The target is a TerD family protein from Pseudomonas.

Target sequence: MNNVVATSITLAKREKLSLKKARPSLTEVSVAITWHVSDKKGPSVDVDLSALMLDENNRILTEQDFIYYGQHASPEGSVLYLGDNQTGSKEGDEGVSEAIKVTLNNVPERVKRILFVVTIDEAVKRRQTFEKAKNAVAQLFDKSNDQEIARWPLKDDYKEDSAMLMCDLHRNGNGWDYEPIGQGYQGDLEGICKDHGLVFG

Starting nanobody, numbered sequentially along the chain: QVQLQESGGGLVQSGGSLRLSCAASRNILDFRDTGWYRQAPGNQRELVASIFRMGLLNYVDSVKGRFTISRDIAENTVYLQMNSLNPEDTAVYYCKGYRKRDNVPYDYWGKGTQVTVSS

A model of the two together, with the target as the first chain:
Amino acid sequence: MNNVVATSITLAKREKLSLKKARPSLTEVSVAITWHVSDKKGPSVDVDLSALMLDENNRILTEQDFIYYGQHASPEGSVLYLGDNQTGSKEGDEGVSEAIKVTLNNVPERVKRILFVVTIDEAVKRRQTFEKAKNAVAQLFDKSNDQEIARWPLKDDYKEDSAMLMCDLHRNGNGWDYEPIGQGYQGDLEGICKDHGLVFG
Amino acid sequence: QVQLQESGGGLVQSGGSLRLSCAASRNILDFRDTGWYRQAPGNQRELVASIFRMGLLNYVDSVKGRFTISRDIAENTVYLQMNSLNPEDTAVYYCKGYRKRDNVPYDYWGKGTQVTVSS
């Protein structure tokens, strides 16, 4: 019997990873971002990770398909906001992380894409950008054992940006692909939500 | 100093209604969320309903369809309309504001208002 030792892979921007091919028995993943603050003195940045559960038209169907610090779980429980420090980061320059768990087989069929976005809370009011979030890395974990499946170091300069479409999970056949996106811009979470059909009110 | 002041509690018959108010001493949009928690004797404090800065609402399952959270931003006030009350709703109800700034969480609690539902 051949035992395959799973190892983490470093992805490039827009490089798809077939989860079904890479980890056929994978059931639960954690999608995370980890970064380091640039300076301990003065105001730091309040970075949030959110998930938008999108249909075939790249739109949210209901307010409940938006997962973030204010709504921790999808109605069926397949997408869960885990929040802070969900990685096994070590001492030295202490990293800060945010994570969301996805139970792949429980995601409703109407959801074709789960878009993960990173935003800075009150960025315009506080004049903050990702300049304060150094060495950012997007990570994907097997949540059953907390082993890293893939990582994508954010190589592009986001020092002028306050929001980012980080990565997605999207259906491919009977499985899911993980894809780094890394599209930064000056904006906020409300704007991203409106762009995907979520109107607050 | 941030202050939250609840009002509107009291004694009500089963099947009745009450409206709780929470007046904040600052702009309620400074909080990431505001909401209501309750604590019955011998129990842990539990979330009842919350309203987030962007306007999304969250309710615990046991109150869905009976309770409505709302707010008046101009008056810096959050409301909880409680209908179809039953004795299981008896508790001290607390207003809470949550703010996270510079990676430090800040919870602001009111003193609570008693709600008692008689059979």
């Amino acid at each position: 019997m051949n035992n395959v030792v799973a190892t983490s892979i470093t992805l490039a921007k827009r490089e798809k990873l077939s989860l079904k091919k890479a980890r056929p028995s994978l059931t639960e993943v954690s999608v995370a971002i980890t970064w380091h603050v640039s300076d301990k003195k003065g105001p730091s940045v309040d970075v949030d990770l959110s998930a938008l559960m999108l249909d075939e038209n790249n739109r949210i169907l209901t307010e409940q398909d938006f997962i973030y610090y204010g709504q921790h779980a999808s109605p069926e429980g397949s997408v869960l906001y885990l929040g802070d420090n969900q990685t096994g980061s070590k001492e030295g320059d202490e990293g800060v992380s945010e994570a969301i768990k996805v139970t792949l087989n429980n995601v409703p069929e109407r959801v074709k894409r789960i878009l993960f976005v990173v935003t800075i809370d009150e960025a315009v009011k506080r004049r903050q950008t990702f300049e304060k979030a150094k060495n950012a890395v997007a990570q994907l974990f097997d949540k059953s054992n907390d082993q890293e499946i893939a990582r994508w170091p954010l190589k592009d300069d986001y020092k002028e940006d306050s929001a980012m479409l980080m990565c997605d999970l999207h259906r491919n056949g009977n499985g899911w692909d993980y894809e780094p996106i890394g599209q930064g811009y000056q904006g906020d979470l409300e704007g991203i939500c409106k762009d995907h059909g979520l109107v607050f009110g | 100093q941030v202050q939250l002041q609840e009002s509107g509690g009291g004694l009500v018959q089963s099947g009745g209604s009450l409206r709780l108010s929470c007046a904040a001493s600052r702009n309620i949009l400074d909080f990431r969320d505001t909401g209501w928690y309750r604590q019955a004797p011998g129990n842990q404090r539990e979330l009842v309903a919350s309203i987030f800065r962007m306007g999304l609402l969250n309710y615990v399952d046991s109150v869905k369809g009976r309770f409505t959270i709302s707010r008046d931003i101009a008056e810096n006030t959050v409301y909880l309309q409680m209908n179809s009350l039953n004795p299981e709703d008896t508790a001290v109800y607390y207003c809470k504001g949550y703010r996270k700034r510079d990676n430090v969480p800040y919870d602001y609690w009111g003193k609570g208002t008693q709600v008692t539902v008689s059979s």

None of these binders was made or assayed, and every structure and binding effect described here is a computed prediction.

## Mutant 1: M54L

Assessed for binding, M54L was predicted to be about as strong as the starting design, which remained the working design. In CDR2, methionine had rested against the target's F66, Y68, L189, E190 and F200. Leucine kept the last three but lost F66 and Y68, suggesting that reaching those two rings from here mattered little.

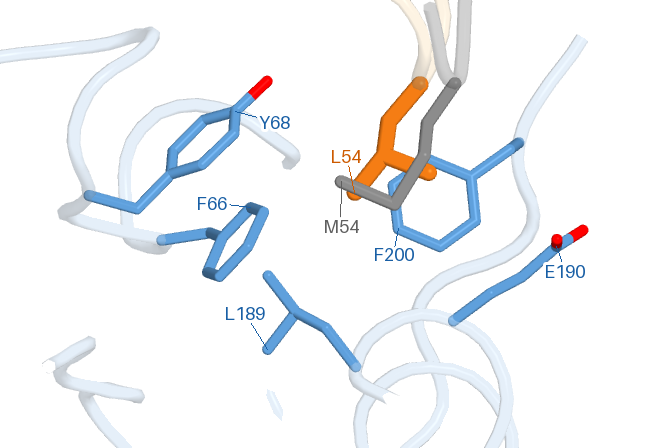
M54L beside target F66, Y68, L189, E190 and F200, with the old side chain gray, the new one orange and target residues blue. In every panel, a dashed line is a polar contact in that particular model; a bond that most other predictions lack is treated as absent in the text.

## Mutant 2: R32H

According to the model, R32H likely diminished binding, and it was dropped. This CDR1 arginine had formed salt bridges with the target's D48 and D121 while lying against Y69. The mutant could not be placed reliably, but a short, mostly neutral histidine would be a poor substitute between those carboxylates.

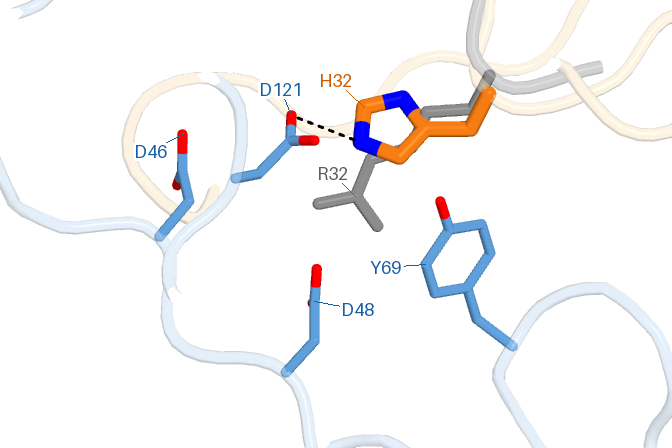
R32H with target D46, D48, Y69 and D121.

## Mutant 3: R53L

With R53L, the binder was predicted to hold the target less firmly, so arginine stayed. From CDR2 it had paired with D121 and E122 in an acidic target loop. No dependable binding mode emerged for leucine, which presumably left those charges without a partner.

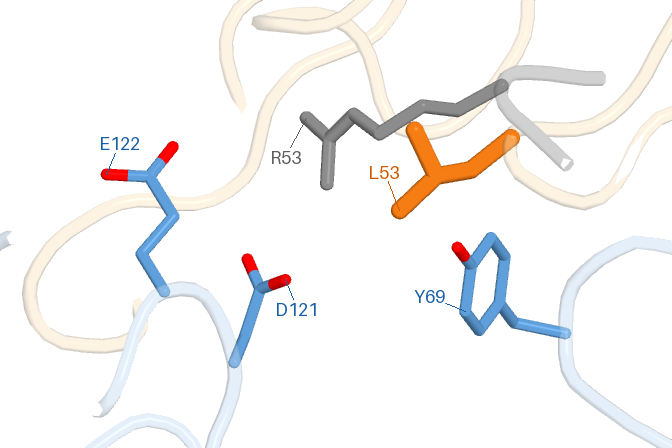
R53L with target Y69, D121 and E122.

## Mutant 4: L56G

Introducing L56G left predicted binding roughly steady, and the working design did not change. The CDR2 leucine had touched the target's E63, F66, Y68 and F200, whereas glycine only grazed F200. In this pose, the side chain apparently contributed less than its contacts implied.

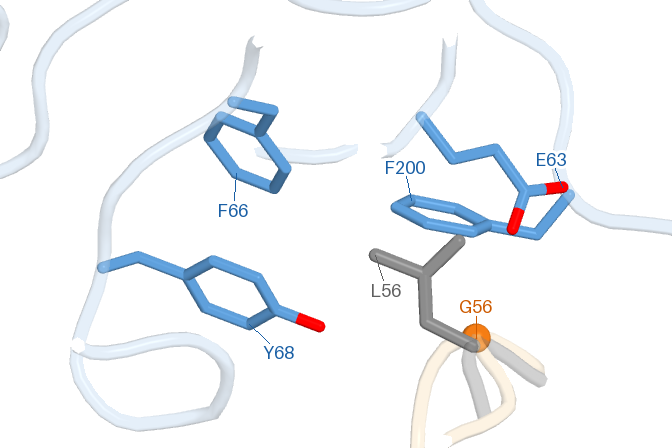
L56G with target E63, F66, Y68 and F200.

## Mutant 5: D102Y

D102Y was computed to bind less strongly than the working design and was set aside. This CDR3 aspartate had sat against the target's P43, hydrogen-bonded to the backbone of S44 and formed a salt bridge with R126. Its own backbone bonded to the target's D46, despite their like charges. Tyrosine gave no trustworthy pose, perhaps because a bulky, neutral ring could not fit that close polar network.

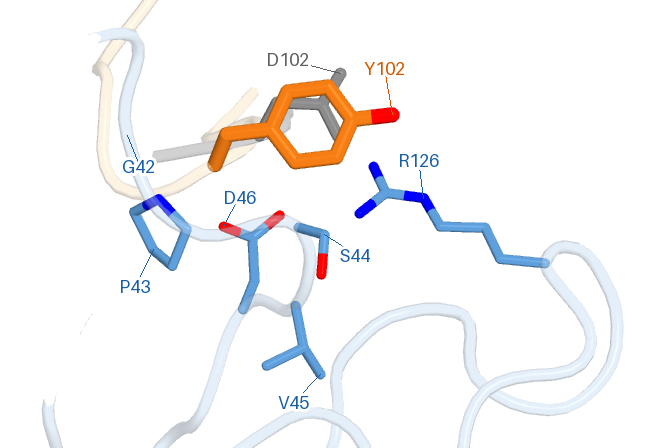
D102Y with target P43, S44, D46 and R126.

## Mutant 6: K100H

The model indicated that K100H probably weakened binding, so lysine was retained. It had reached from CDR3 to a salt bridge with E98, on a target strand. The mutant's placement was uncertain, but histidine likely lacked both the length and the steady charge for that pairing.

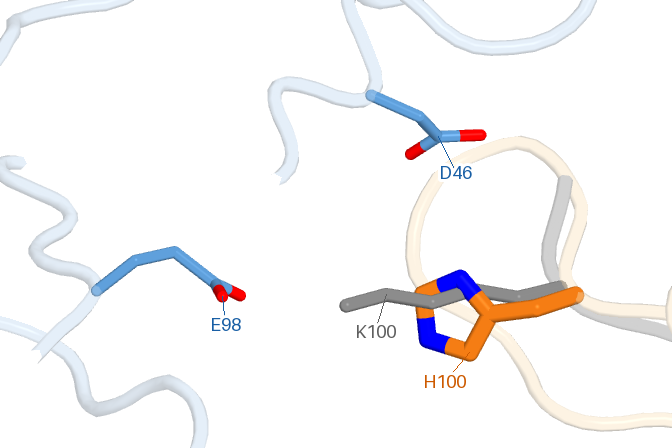
K100H with target D46 and E98.

## Mutant 7: M54K

With M54K, the modelled binder held the target more firmly, and this became the working design. Lysine traded methionine's largely hydrophobic contacts for a salt bridge with the target's D188, stayed against E190 and bonded to it through its own backbone.

The pose shifted too. Binder Y37 and S50 gained hydrogen bonds to the target's G70 backbone and Y68, respectively, and binder L47 met target Q71. Binder D30, F52 and R101 lost their respective contacts with target K125, G70 and R126. A positive charge seemed to suit this acidic spot, though the benefit may have come partly from the new seating.

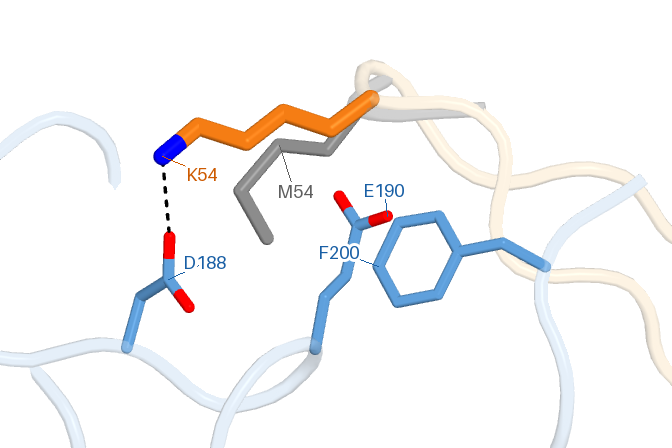
M54K with target D188, E190 and F200, the old binder laid onto the new pose.

## Mutant 8: R32M

Introducing R32M gave much looser predicted binding, and it was discarded. In the working design, arginine now engaged the target's D46 as well as D48, D121 and Y69. Methionine, long but uncharged, yielded no convincing complex. Together with the histidine result, this suggested that the aspartates needed a positive charge as well as reach.

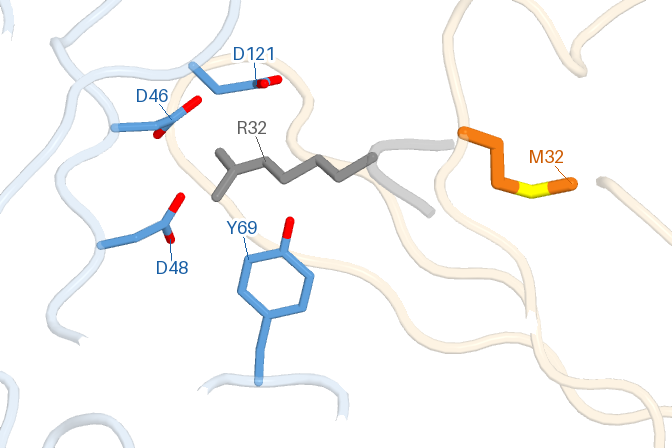
R32M with target D46, D48, Y69 and D121, the mutant laid onto the earlier design's pose.

## Mutant 9: P105H

P105H was predicted to bind more strongly than the working design and was carried forward with K54. The CDR3 proline had only brushed the target's D84, while histidine hydrogen-bonded to it, plausibly because it supplied a donor that proline lacks.

Other changes may have contributed. Binder N58 bonded to target Q71, and binder R101 paired with target E122 and returned to R126. The binder's Y37 and S50 hydrogen bonds disappeared, as did the contact between its N103 and target V96.

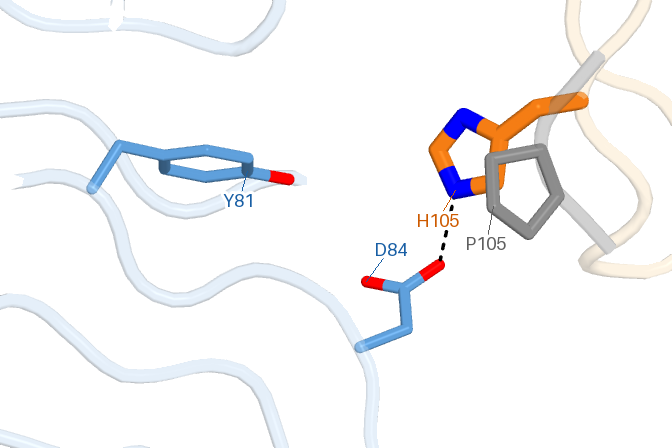
P105H with target Y81 and D84.

## Mutant 10: D102M

By the model's account, D102M likely diminished binding greatly, so aspartate stayed. It had still been engaging the target's P43, S44, D46 and R126, and the methionine mutant found no reliable pose. With both a ring and a flexible hydrophobic chain faring poorly, the site appeared to prefer a small polar group, even at the price of a like charge nearby.

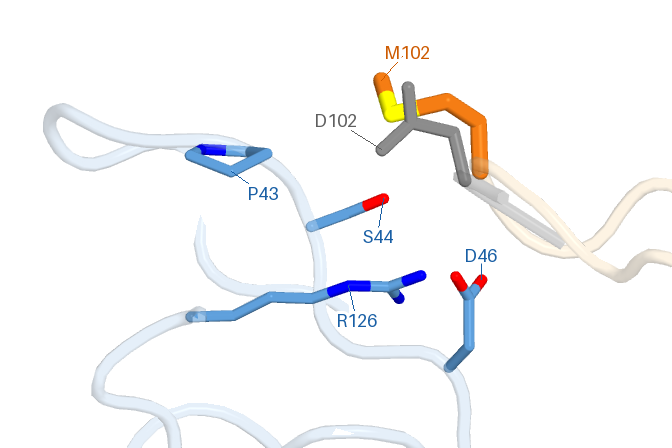
D102M with target P43, S44, D46 and R126.

## Mutant 11: R101H

With R101H, the predicted hold on the target was far weaker, and the mutation was dropped. The CDR3 arginine had paired with the target's E122 and lain against R126, whereas histidine merely skimmed D46 and R126. The binder's Y37 and S50 hydrogen bonds returned, and its D102 no longer sat close to target D46. These changes, and the relief of repulsion from R126, apparently could not make up for the lost salt bridge and packing.

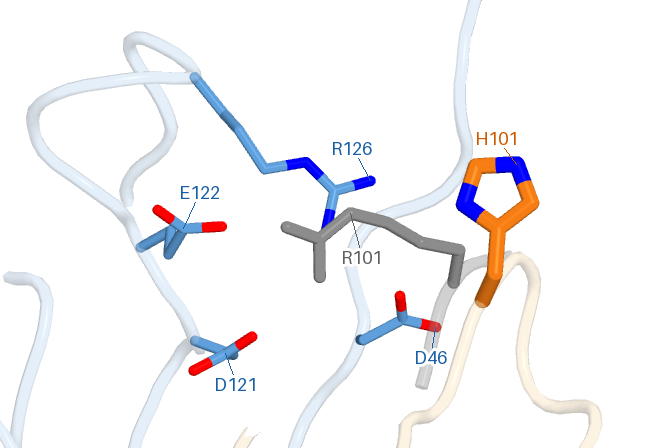
R101H with target D46, D121, E122 and R126.

## Mutant 12: D30S

Introducing D30S loosened computed binding sharply, so the working design kept its aspartate. This CDR1 residue had lost its salt bridge to target K125 when the pose shifted, and neither it nor serine made any consistent contact with the target. The contacts therefore did not explain the result.

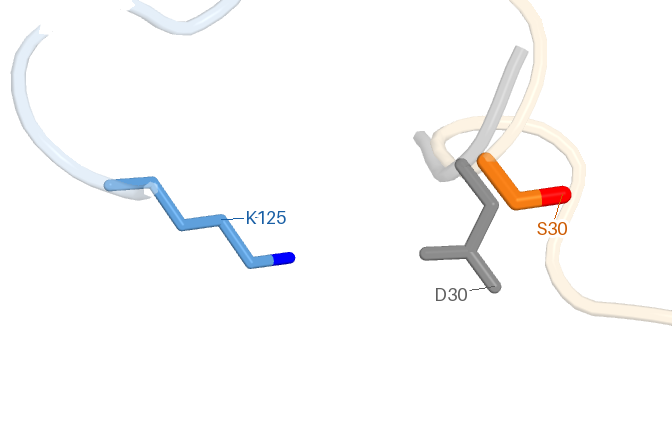
D30S with target K125.

## Mutant 13: K54R

K54R was predicted to bind more strongly than the working design and replaced it, with H105 retained. Arginine preserved lysine's salt bridge to the target's D188 and both interactions with E190, and added contact with F200. Its broad, flat guanidinium group may have let it satisfy the carboxylate and reach the aromatic ring at once.

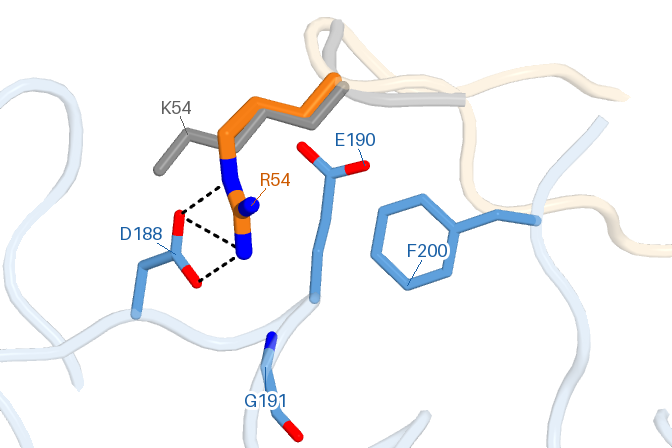
K54R with target D188, E190, G191 and F200.

## Mutant 14: G55N

The model suggested that G55N greatly reduced binding, and glycine was kept. Its CDR2 backbone had hydrogen-bonded to the target's E190 and to the backbone of G201. The asparagine mutant could not be positioned with confidence. A side chain may have crowded this close approach or disfavored a backbone conformation that glycine adopts easily.

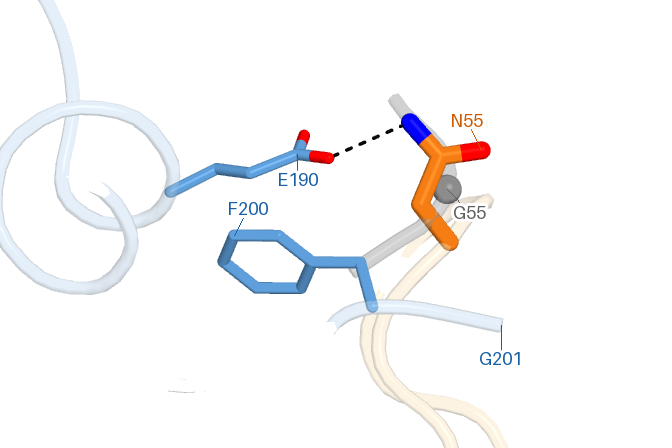
G55N with target E190, F200 and G201.

## Mutant 15: R54Y

With R54Y, the binder was expected to hold the target much less firmly, so arginine remained. Tyrosine lay against the target's L189, E190 and F200, but lost the D188 salt bridge and the backbone bond to E190.

The pose moved as well. Binder D30 regained target K125 and binder L56 regained target E63 and Y68, while binder D33 lost its hydrogen bond to target Y69 and binder F52 left target F66 and E190. This partly resembled the starting arrangement, suggesting that a positive residue at 54 supported the more favorable seating.

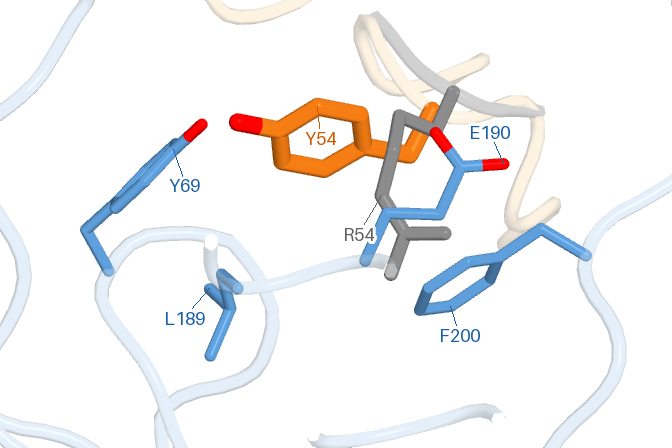
R54Y with target Y69, L189, E190 and F200, the old binder laid onto the new pose.

## Mutant 16: R32G

Introducing R32G made predicted binding far looser, and it was rejected. Glycine gave up the salt bridges to the target's D48 and D121 and scarcely reached Y69. Binder F52, K100 and H105 picked up target L189, D46 and E98, respectively, but binder D33, R54 and L57 lost contacts with target Y69, F200 and V199. The arginine thus seemed to anchor more of the interface than its immediate surroundings.

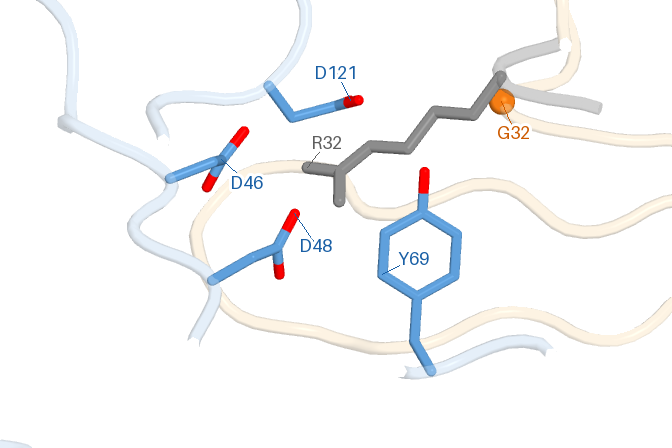
R32G with target D46, D48, Y69 and D121.

## Mutant 17: K100V

K100V was computed to bind far less strongly than the working design and was not kept. Lysine by now bridged the target's D48 and E98 and hydrogen-bonded to the backbone of V47. Valine produced no credible pose and, like histidine, was presumably too short and lacked the charge for this acidic site.

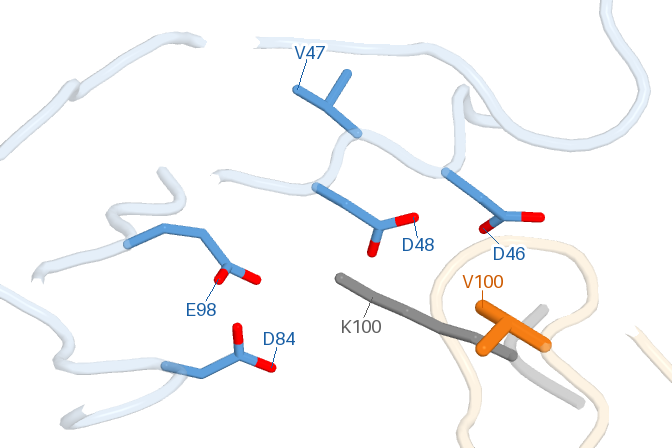
K100V with target D46, V47, D48, D84 and E98.

## What the target wants

The best design was M54R/P105H relative to the start. It was predicted to bind far better than the starting nanobody, and its interface was modelled with confidence.

Final sequence: QVQLQESGGGLVQSGGSLRLSCAASRNILDFRDTGWYRQAPGNQRELVASIFRRGLLNYVDSVKGRFTISRDIAENTVYLQMNSLNPEDTAVYYCKGYRKRDNVHYDYWGKGTQVTVSS

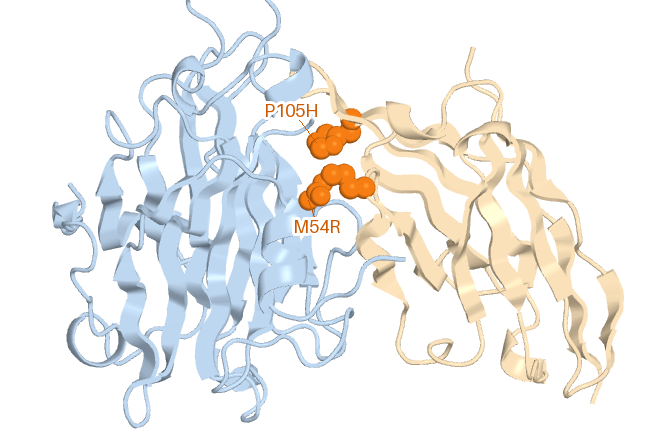
The final complex, with the target pale blue, the binder pale orange and the side chains that differ from the start as orange spheres.

Above all, the predictions favored long, positive side chains facing the target's carboxylates: binder R32 at D48 and D121, R53 and R101 at D121 and E122, and K100 at D48 and E98. At binder position 54, facing target D188, arginine did best and lysine next, ahead of the uncharged residues.

Around these anchors, they favored a hydrogen-bonding histidine at binder position 105 for target D84, a small polar aspartate at 102 for target S44, and glycine at 55, where CDR2 met the target's C-terminal backbone. Binder L56 was dispensable in the starting pose, but it ended up against target E190, C193, L198 and F200 and was not retested there.

The predictions argued against shortening or neutralizing the basic anchors, putting large hydrophobic residues at 102, or adding a side chain at 55. They also favored keeping binder D30, although its role remained unexplained.